Target, a Mut7-C RNAse domain-containing protein from the TACK group: MEFIADEMLGKLARWLRILGVSVITDLGMGNFDDLALKAAEERNCVILTRDENLFKRAVKRNIRVEFVPEDPIRALAEISAKYGIQLEINLDKTRCPTCNTPLRRVRPEEAIGKVPDAVVRSGKQILVCNKCNKYYWTGTHYENMLSELEIARSLRGR

Starting design, a 65-residue minibinder: QNRLLAFFTRAQREQLMSLIRRGERVPPDNEEERERMARIIRIYIEHVVEQARARAAGGGDDERQ

Co-folded model of the target and the binder:
Amino acid sequence: MEFIADEMLGKLARWLRILGVSVITDLGMGNFDDLALKAAEERNCVILTRDENLFKRAVKRNIRVEFVPEDPIRALAEISAKYGIQLEINLDKTRCPTCNTPLRRVRPEEAIGKVPDAVVRSGKQILVCNKCNKYYWTGTHYENMLSELEIARSLRGR
Amino acid sequence: QNRLLAFFTRAQREQLMSLIRRGERVPPDNEEERERMARIIRIYIEHVVEQARARAAGGGDDERQ
């Protein structure tokens, strides 16, 4: 399943990408709403929005659209439940939160000089986005994300 | 109510119920979001009704009055 999200939904888009779901937010030059409607029809995507006019236009064209909650974690809980998205990070399937490109696992020797030496020595899992040239690893930020996913799972279970 | 729902496909009924449940989860002190969800639900219902009417009007030619 692939989604299109406007700029207001940046946190939700980043979460879905981390969970391995493709979320398009950059549609190029032009009116975002017009481009989103066209792309959703062509790619059979679901539009995620908080814009009432975009919601109305999508509905009128029979385009799949979700009007999501304001809170990103509640939005994640609802969207993941509706679309069968696991609330677990799979490092082999995660996507760059910035640009949506699939991340690649990196061997520690390949990360020398690219990440802090302590990360290389630590045995943490390291990933790279080949498009952004950004490195990510399983440190404190990752552990905080796991805690937030527990909250999202709790909201689904209620 | 049951006759109105006869114009909804199963997918449309599921979408409507999803929107209604979302509105019910909005905290009582967030009146702006409650009103927004009411507008969203109305947009969806009105679209389904307009589609049903357009099919009937296209078949019946009722616009000459």

The target site has a hydrophobic patch of F55, V59 and F67, bordered by charged residues including R50, E52, K56, K60, E70, R74, E78 and K82. The binder meets it with helices 2 and 3. All structures and outcomes here are model predictions, untested by experiment. Each mutant is made from, and compared with, the best design so far, called the parent sequence.

## Mutant 1

With R36->P, E50->Y and Q51->E, predicted binding suffers badly. In the parent's helix 3, R36 forms a salt bridge with target E52, E50 grazes target K60, and Q51 hydrogen-bonds to target N62. The mutant cannot be placed reliably on the target. Proline may disrupt the helix, but its effect is not isolated.

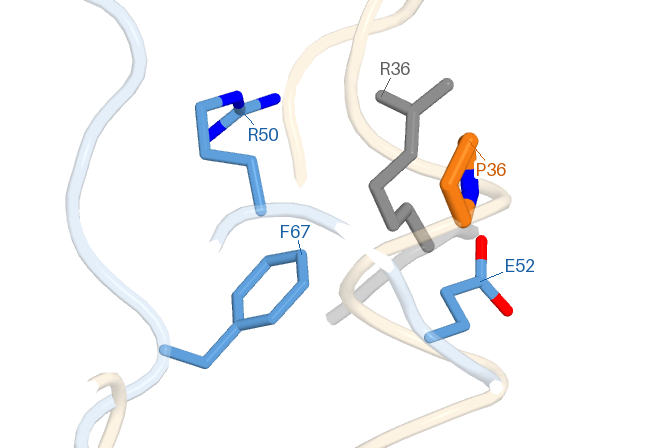
R36->P overlaid on the parent pose near target R50, E52 and F67, with the old side chain gray, the new one orange and target residues blue. These views use one predicted model apiece and draw its polar contacts as dashes; only those that persist from model to model count as bonds in the text.

## Mutant 2

After E33->L and M37->S, the modelled interface is far less stable. These helix 3 mutations remove the carboxylate that pairs with target R50 and the methionine that rests against target F67. No dependable pose emerges, and either loss could be responsible.

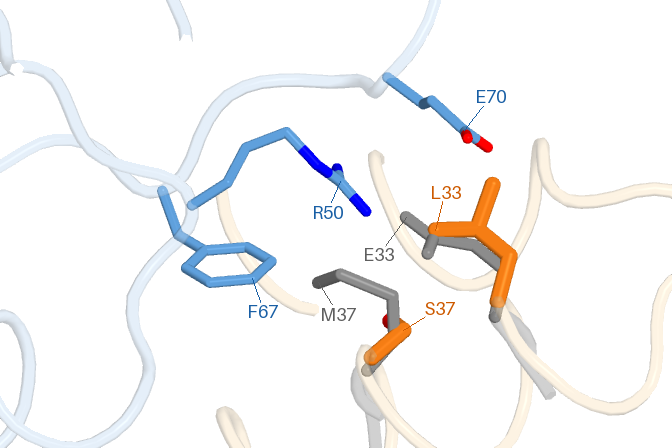
E33->L and M37->S overlaid on the parent pose, with target R50, F67 and E70.

## Mutant 3

The mutant carrying R25->S and E32->K is predicted to bind more tightly and becomes the parent sequence. On binder helix 2, R25 pairs with target E78 but also lies near the positive target R74; serine makes no lasting contact. Position 32, on helix 3, makes none with either side chain. Relief of repulsion or the charge reversal could help, but the contacts do not settle the cause.

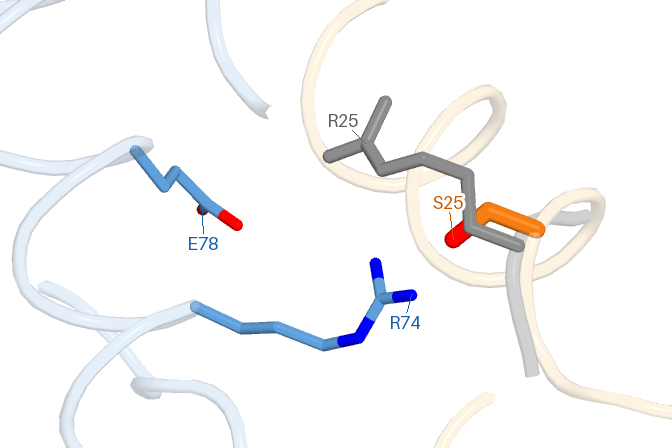
R25->S beside target R74 and E78.

## Mutant 4

Predicted affinity improves with H47->I, which is carried forward. On helix 3, histidine hydrogen-bonds to target N62 and the V59 backbone. Isoleucine gives up those bonds and lies against target K56 as well as V59 and K60, suggesting that valine and the lysine stems suit a nonpolar partner. Binder L19 and Y44 now reach target F55, and binder Q51 moves its hydrogen bond from target N62 to the K60 backbone.

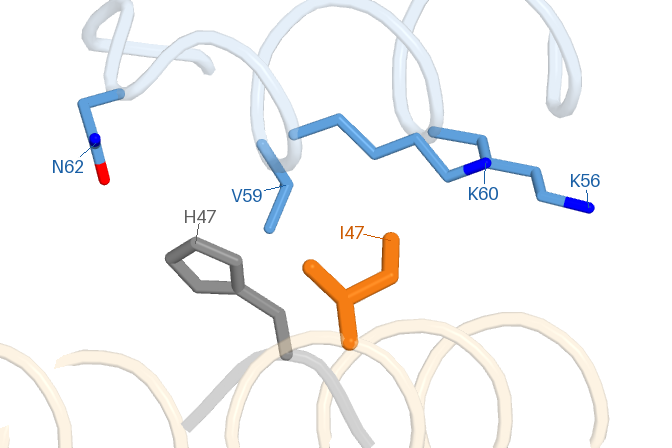
H47->I among target K56, V59, K60 and N62.

## Mutant 5

With E33->N alone, computed binding suffers severely. The shorter, neutral side chain loses the salt bridge to target R50, and the binder shifts. Its K32 gains a salt bridge with target E70, but its Q15 and L19 lose their contacts. The acid at position 33 appears to hold the pose, despite its proximity to target E70.

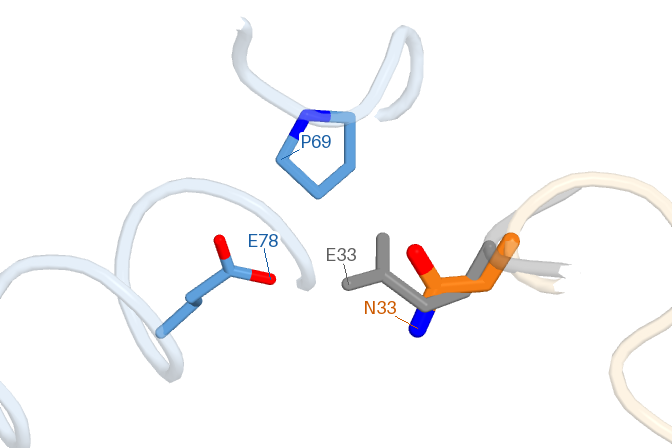
E33->N with the parent overlaid on the new pose, showing target P69 and E78.

## Mutant 6

The modelled interface after R36->N, I43->W and I47->Q is much less stable. Binder N36 only brushes target E52 and F67, Q47 retains only target K60, and Q51 loses its hydrogen bond. W43 spreads beyond target F55 and K56 to V59 and K60, so a wider reach at one position does not ensure a better design. No single cause can be assigned.

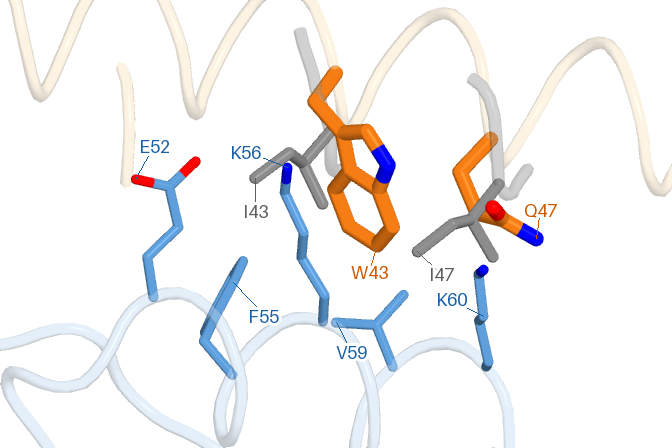
I43->W and I47->Q with target E52, F55, K56, V59 and K60.

## Mutant 7

The R22->L mutant is expected to bind about as tightly as the parent sequence, which is retained. On helix 2, arginine pairs with target E78 and hydrogen-bonds to the F67 backbone. Leucine instead sits against target F67 and P69, and this nonpolar contact may offset the lost polar bonds.

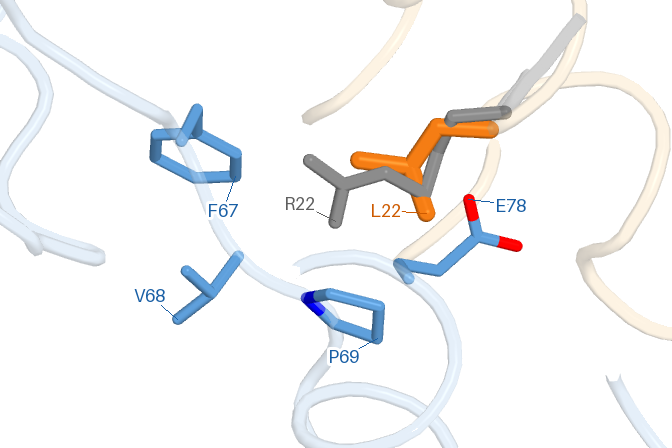
R22->L near target F67, V68, P69 and E78.

## Mutant 8

Predicted affinity is essentially unaltered by Q1->D and I47->V, and neither is kept. Binder position 1 has no stable target contact in either form. Valine touches target K56, V59 and K60 as isoleucine does, so a smaller branched side chain seems sufficient, although binder L19 loses contact with target F55.

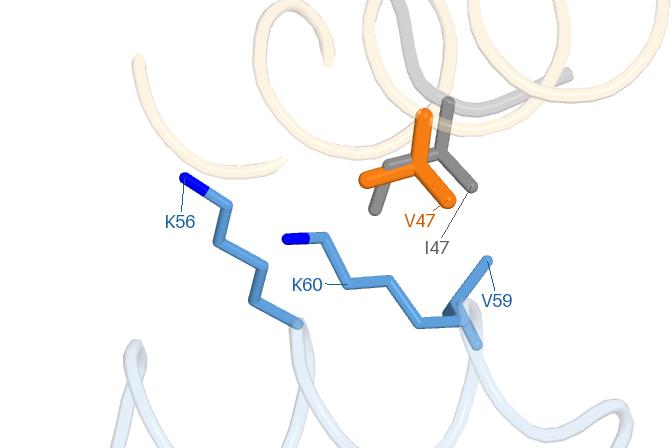
I47->V against target K56, V59 and K60.

## Mutant 9

With L19->K and E33->N, predicted binding falls sharply. Position 19 on helix 2 leaves target F55, position 33 loses its salt bridge to target R50, and the binder adopts a different pose. Because E33->N is very damaging alone, the cost of the lysine is unknown.

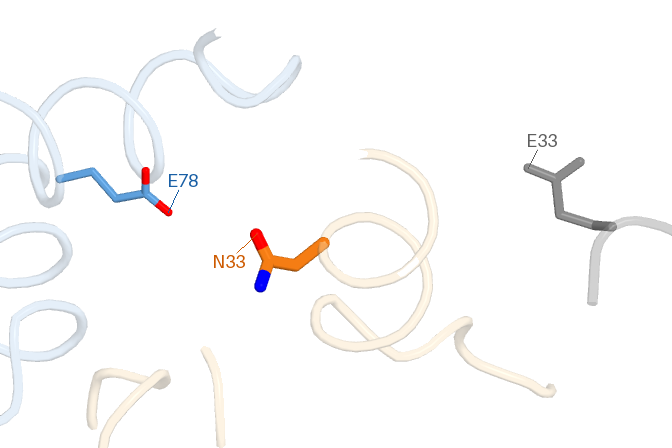
E33->N with the parent overlaid on the new pose, showing target E78.

## Mutant 10

After L19->Q and R22->L, the computed interface is far less stable. Binder Q19 stays on target F55 and adds hydrogen bonds to E66 and the V65 and F67 backbone. However, the pose shifts, binder L22 finds no steady partner, and binder E33 and Q15 lose target R50 and K82, respectively. Since R22->L alone is tolerated, the polar residue at 19, or the combination, is the likely cause.

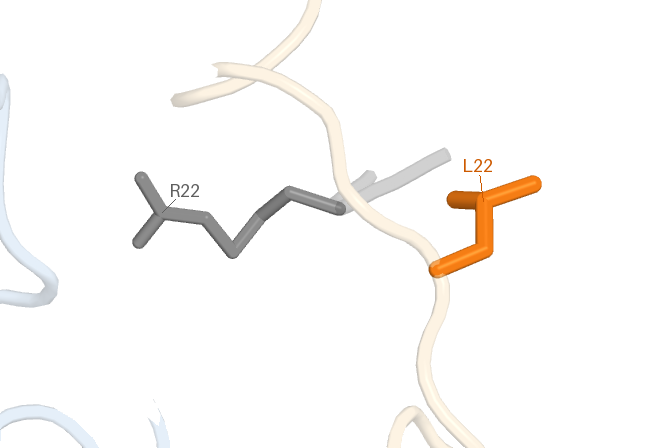
R22->L with the parent overlaid on the new pose and no target residue near enough to show.

## Mutant 11

The Y44->H mutant is predicted to bind less tightly than the parent sequence. On helix 3, tyrosine spans target F55 and V59, whereas histidine reaches only F55. The smaller, more polar ring probably covers the hydrophobic patch less well.

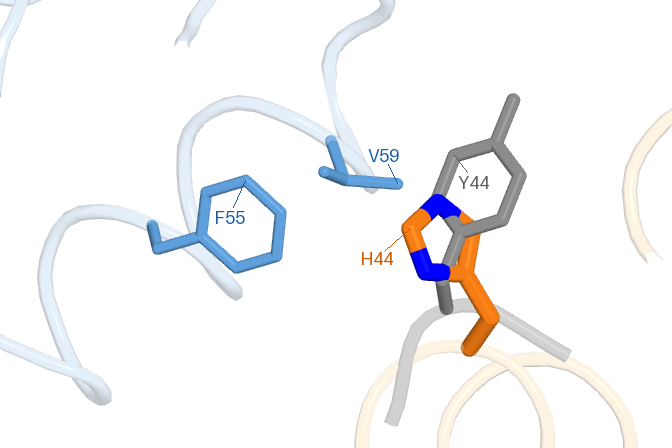
Y44->H beside target F55 and V59.

## Mutant 12

Expected affinity is little changed by R39->Y, which is not adopted. On helix 3, a salt bridge with target E52 gives way to a ring resting on the same residue. Either the charge pair contributes little or the new packing compensates.

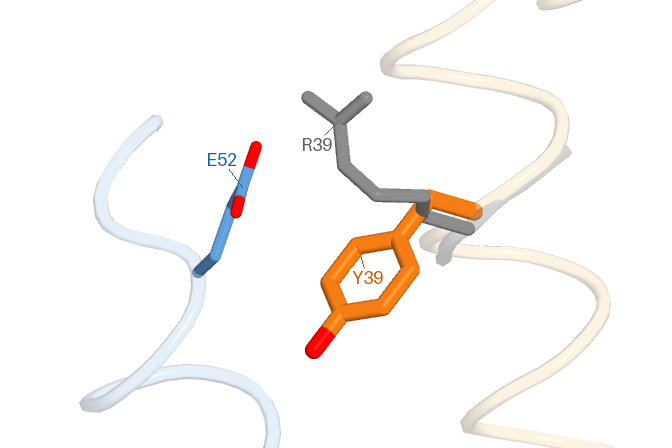
R39->Y next to target E52.

## Mutant 13

With I40->M, modelled binding is largely unaffected, and isoleucine stays. Both side chains reach from helix 3 to target E52, F55 and F67, and binder E33 gains a contact with target E70. This central position seems to accept either hydrophobic shape.

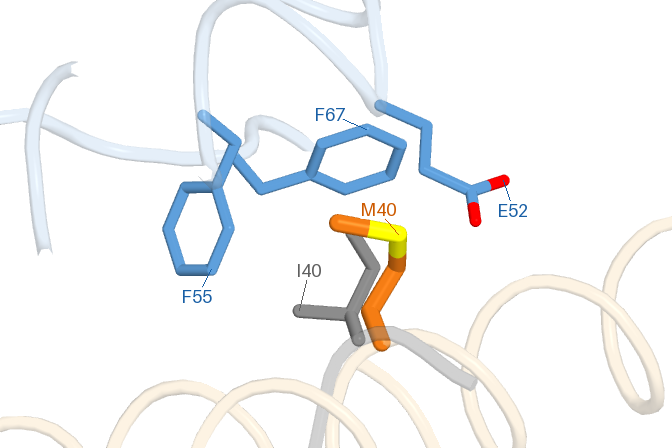
I40->M against target E52, F55 and F67.

## Mutant 14

The predicted interface after R36->W and I47->D is much less stable, and no trustworthy pose is found. Tryptophan cannot reproduce the salt bridge to target E52, while aspartate puts a charge where isoleucine covers target V59, between K56 and K60. Either mutation could account for the loss.

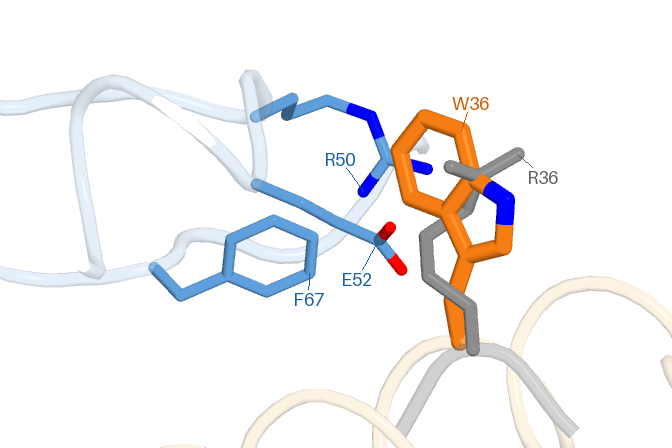
R36->W with target R50, E52 and F67.

## Mutant 15

The mutant combining S18->D, S25->R and R36->Q is predicted to bind more tightly and becomes the parent sequence. On helix 2, D18 and R25 turn marginal contacts into salt bridges with target K82 and E78, respectively. Binder Q36 keeps its packing against target E52 and F67 and hydrogen-bonds to R50 and E52, without placing a positive charge beside R50. Binder E33 now pairs with target R74 and bonds to the E70 backbone.

The gain cannot be divided among the mutations, but the return of R25 argues against arginine being inherently unfavorable there.

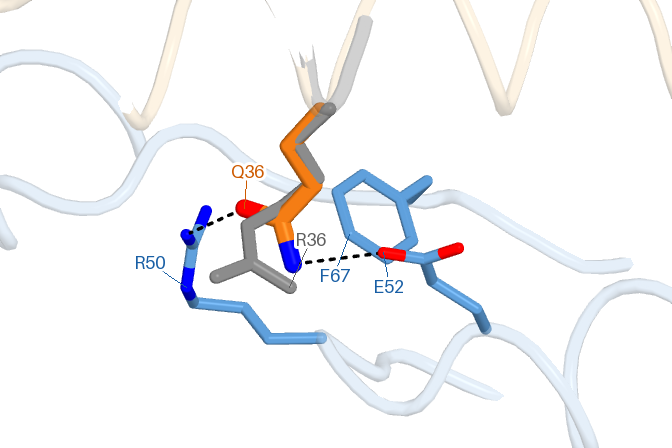
R36->Q among target R50, E52 and F67.

## Mutant 16

Computed affinity is compromised by N30->D, Q36->R and I47->H. Binder loop residue 30 loses its hydrogen bond to target E70, which may repel aspartate. Binder R36 again sits near the like charge of target R50, H47 loses target K56, and E33 loses its bonds to target E70 and R74. The result fits the earlier gains involving positions 36 and 47 without isolating either.

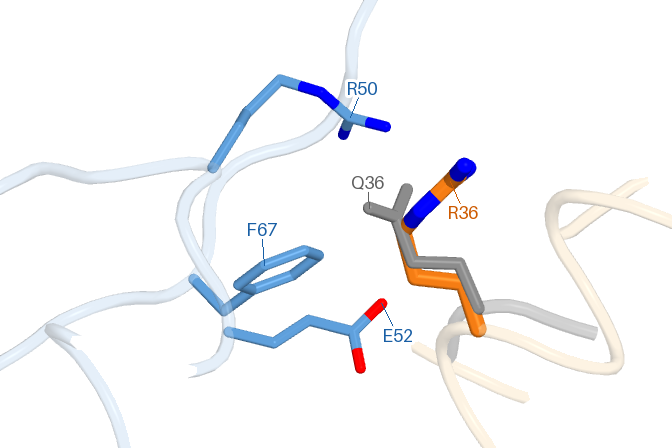
Q36->R among target R50, E52 and F67.

## Mutant 17

With Q36->G, predicted binding is about the same, and glutamine is retained. Glycine loses the hydrogen bonds to target R50 and E52 and the contact with F67, only skimming E52. Those interactions therefore seem dispensable, and any benefit of R36->Q may come from removing arginine.

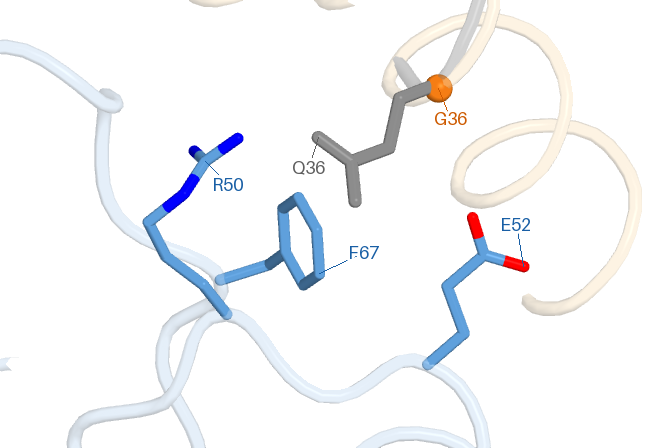
Q36->G near target R50, E52 and F67.

## Final design and target preferences

The best design is mutant 15, which differs from the start by S18->D, E32->K, R36->Q and H47->I and is predicted to bind far more tightly, with a confidently modelled interface.

Final sequence: QNRLLAFFTRAQREQLMDLIRRGERVPPDNEKEREQMARIIRIYIEIVVEQARARAAGGGDDERQ

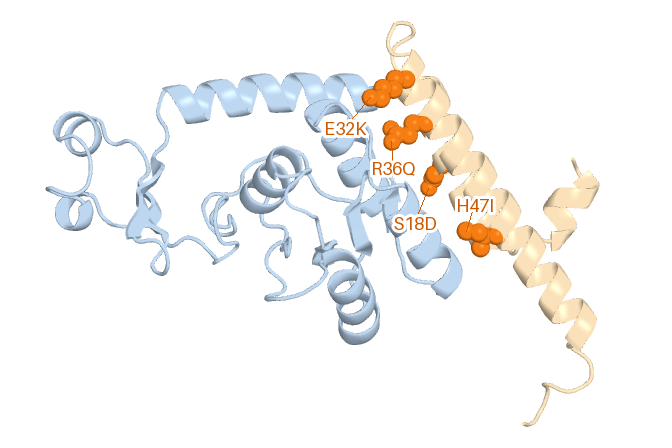
The final complex, with the target pale blue, the binder pale orange and side chains that differ from the start as orange spheres.

The predictions favor a hydrophobic binder face, formed by L19, M37, I40, I43, Y44 and I47, over target F55, V59 and F67. Position 47 suits isoleucine or valine, position 44 prefers tyrosine to histidine, and position 40 accepts isoleucine or methionine. At the charged rim, the clearest preference is for glutamate at binder position 33, within reach of target R50 or R74. Binder D18, R25 and Q36 are favored as a group, while positions 22 and 39 can each trade a salt bridge for packing.

The predictions disfavor removing the acid at 33 or placing histidine at 44 or 47. On the weaker evidence of combined mutations, they also caution against polar residues at 19, 37 and 47, and proline or tryptophan at 36.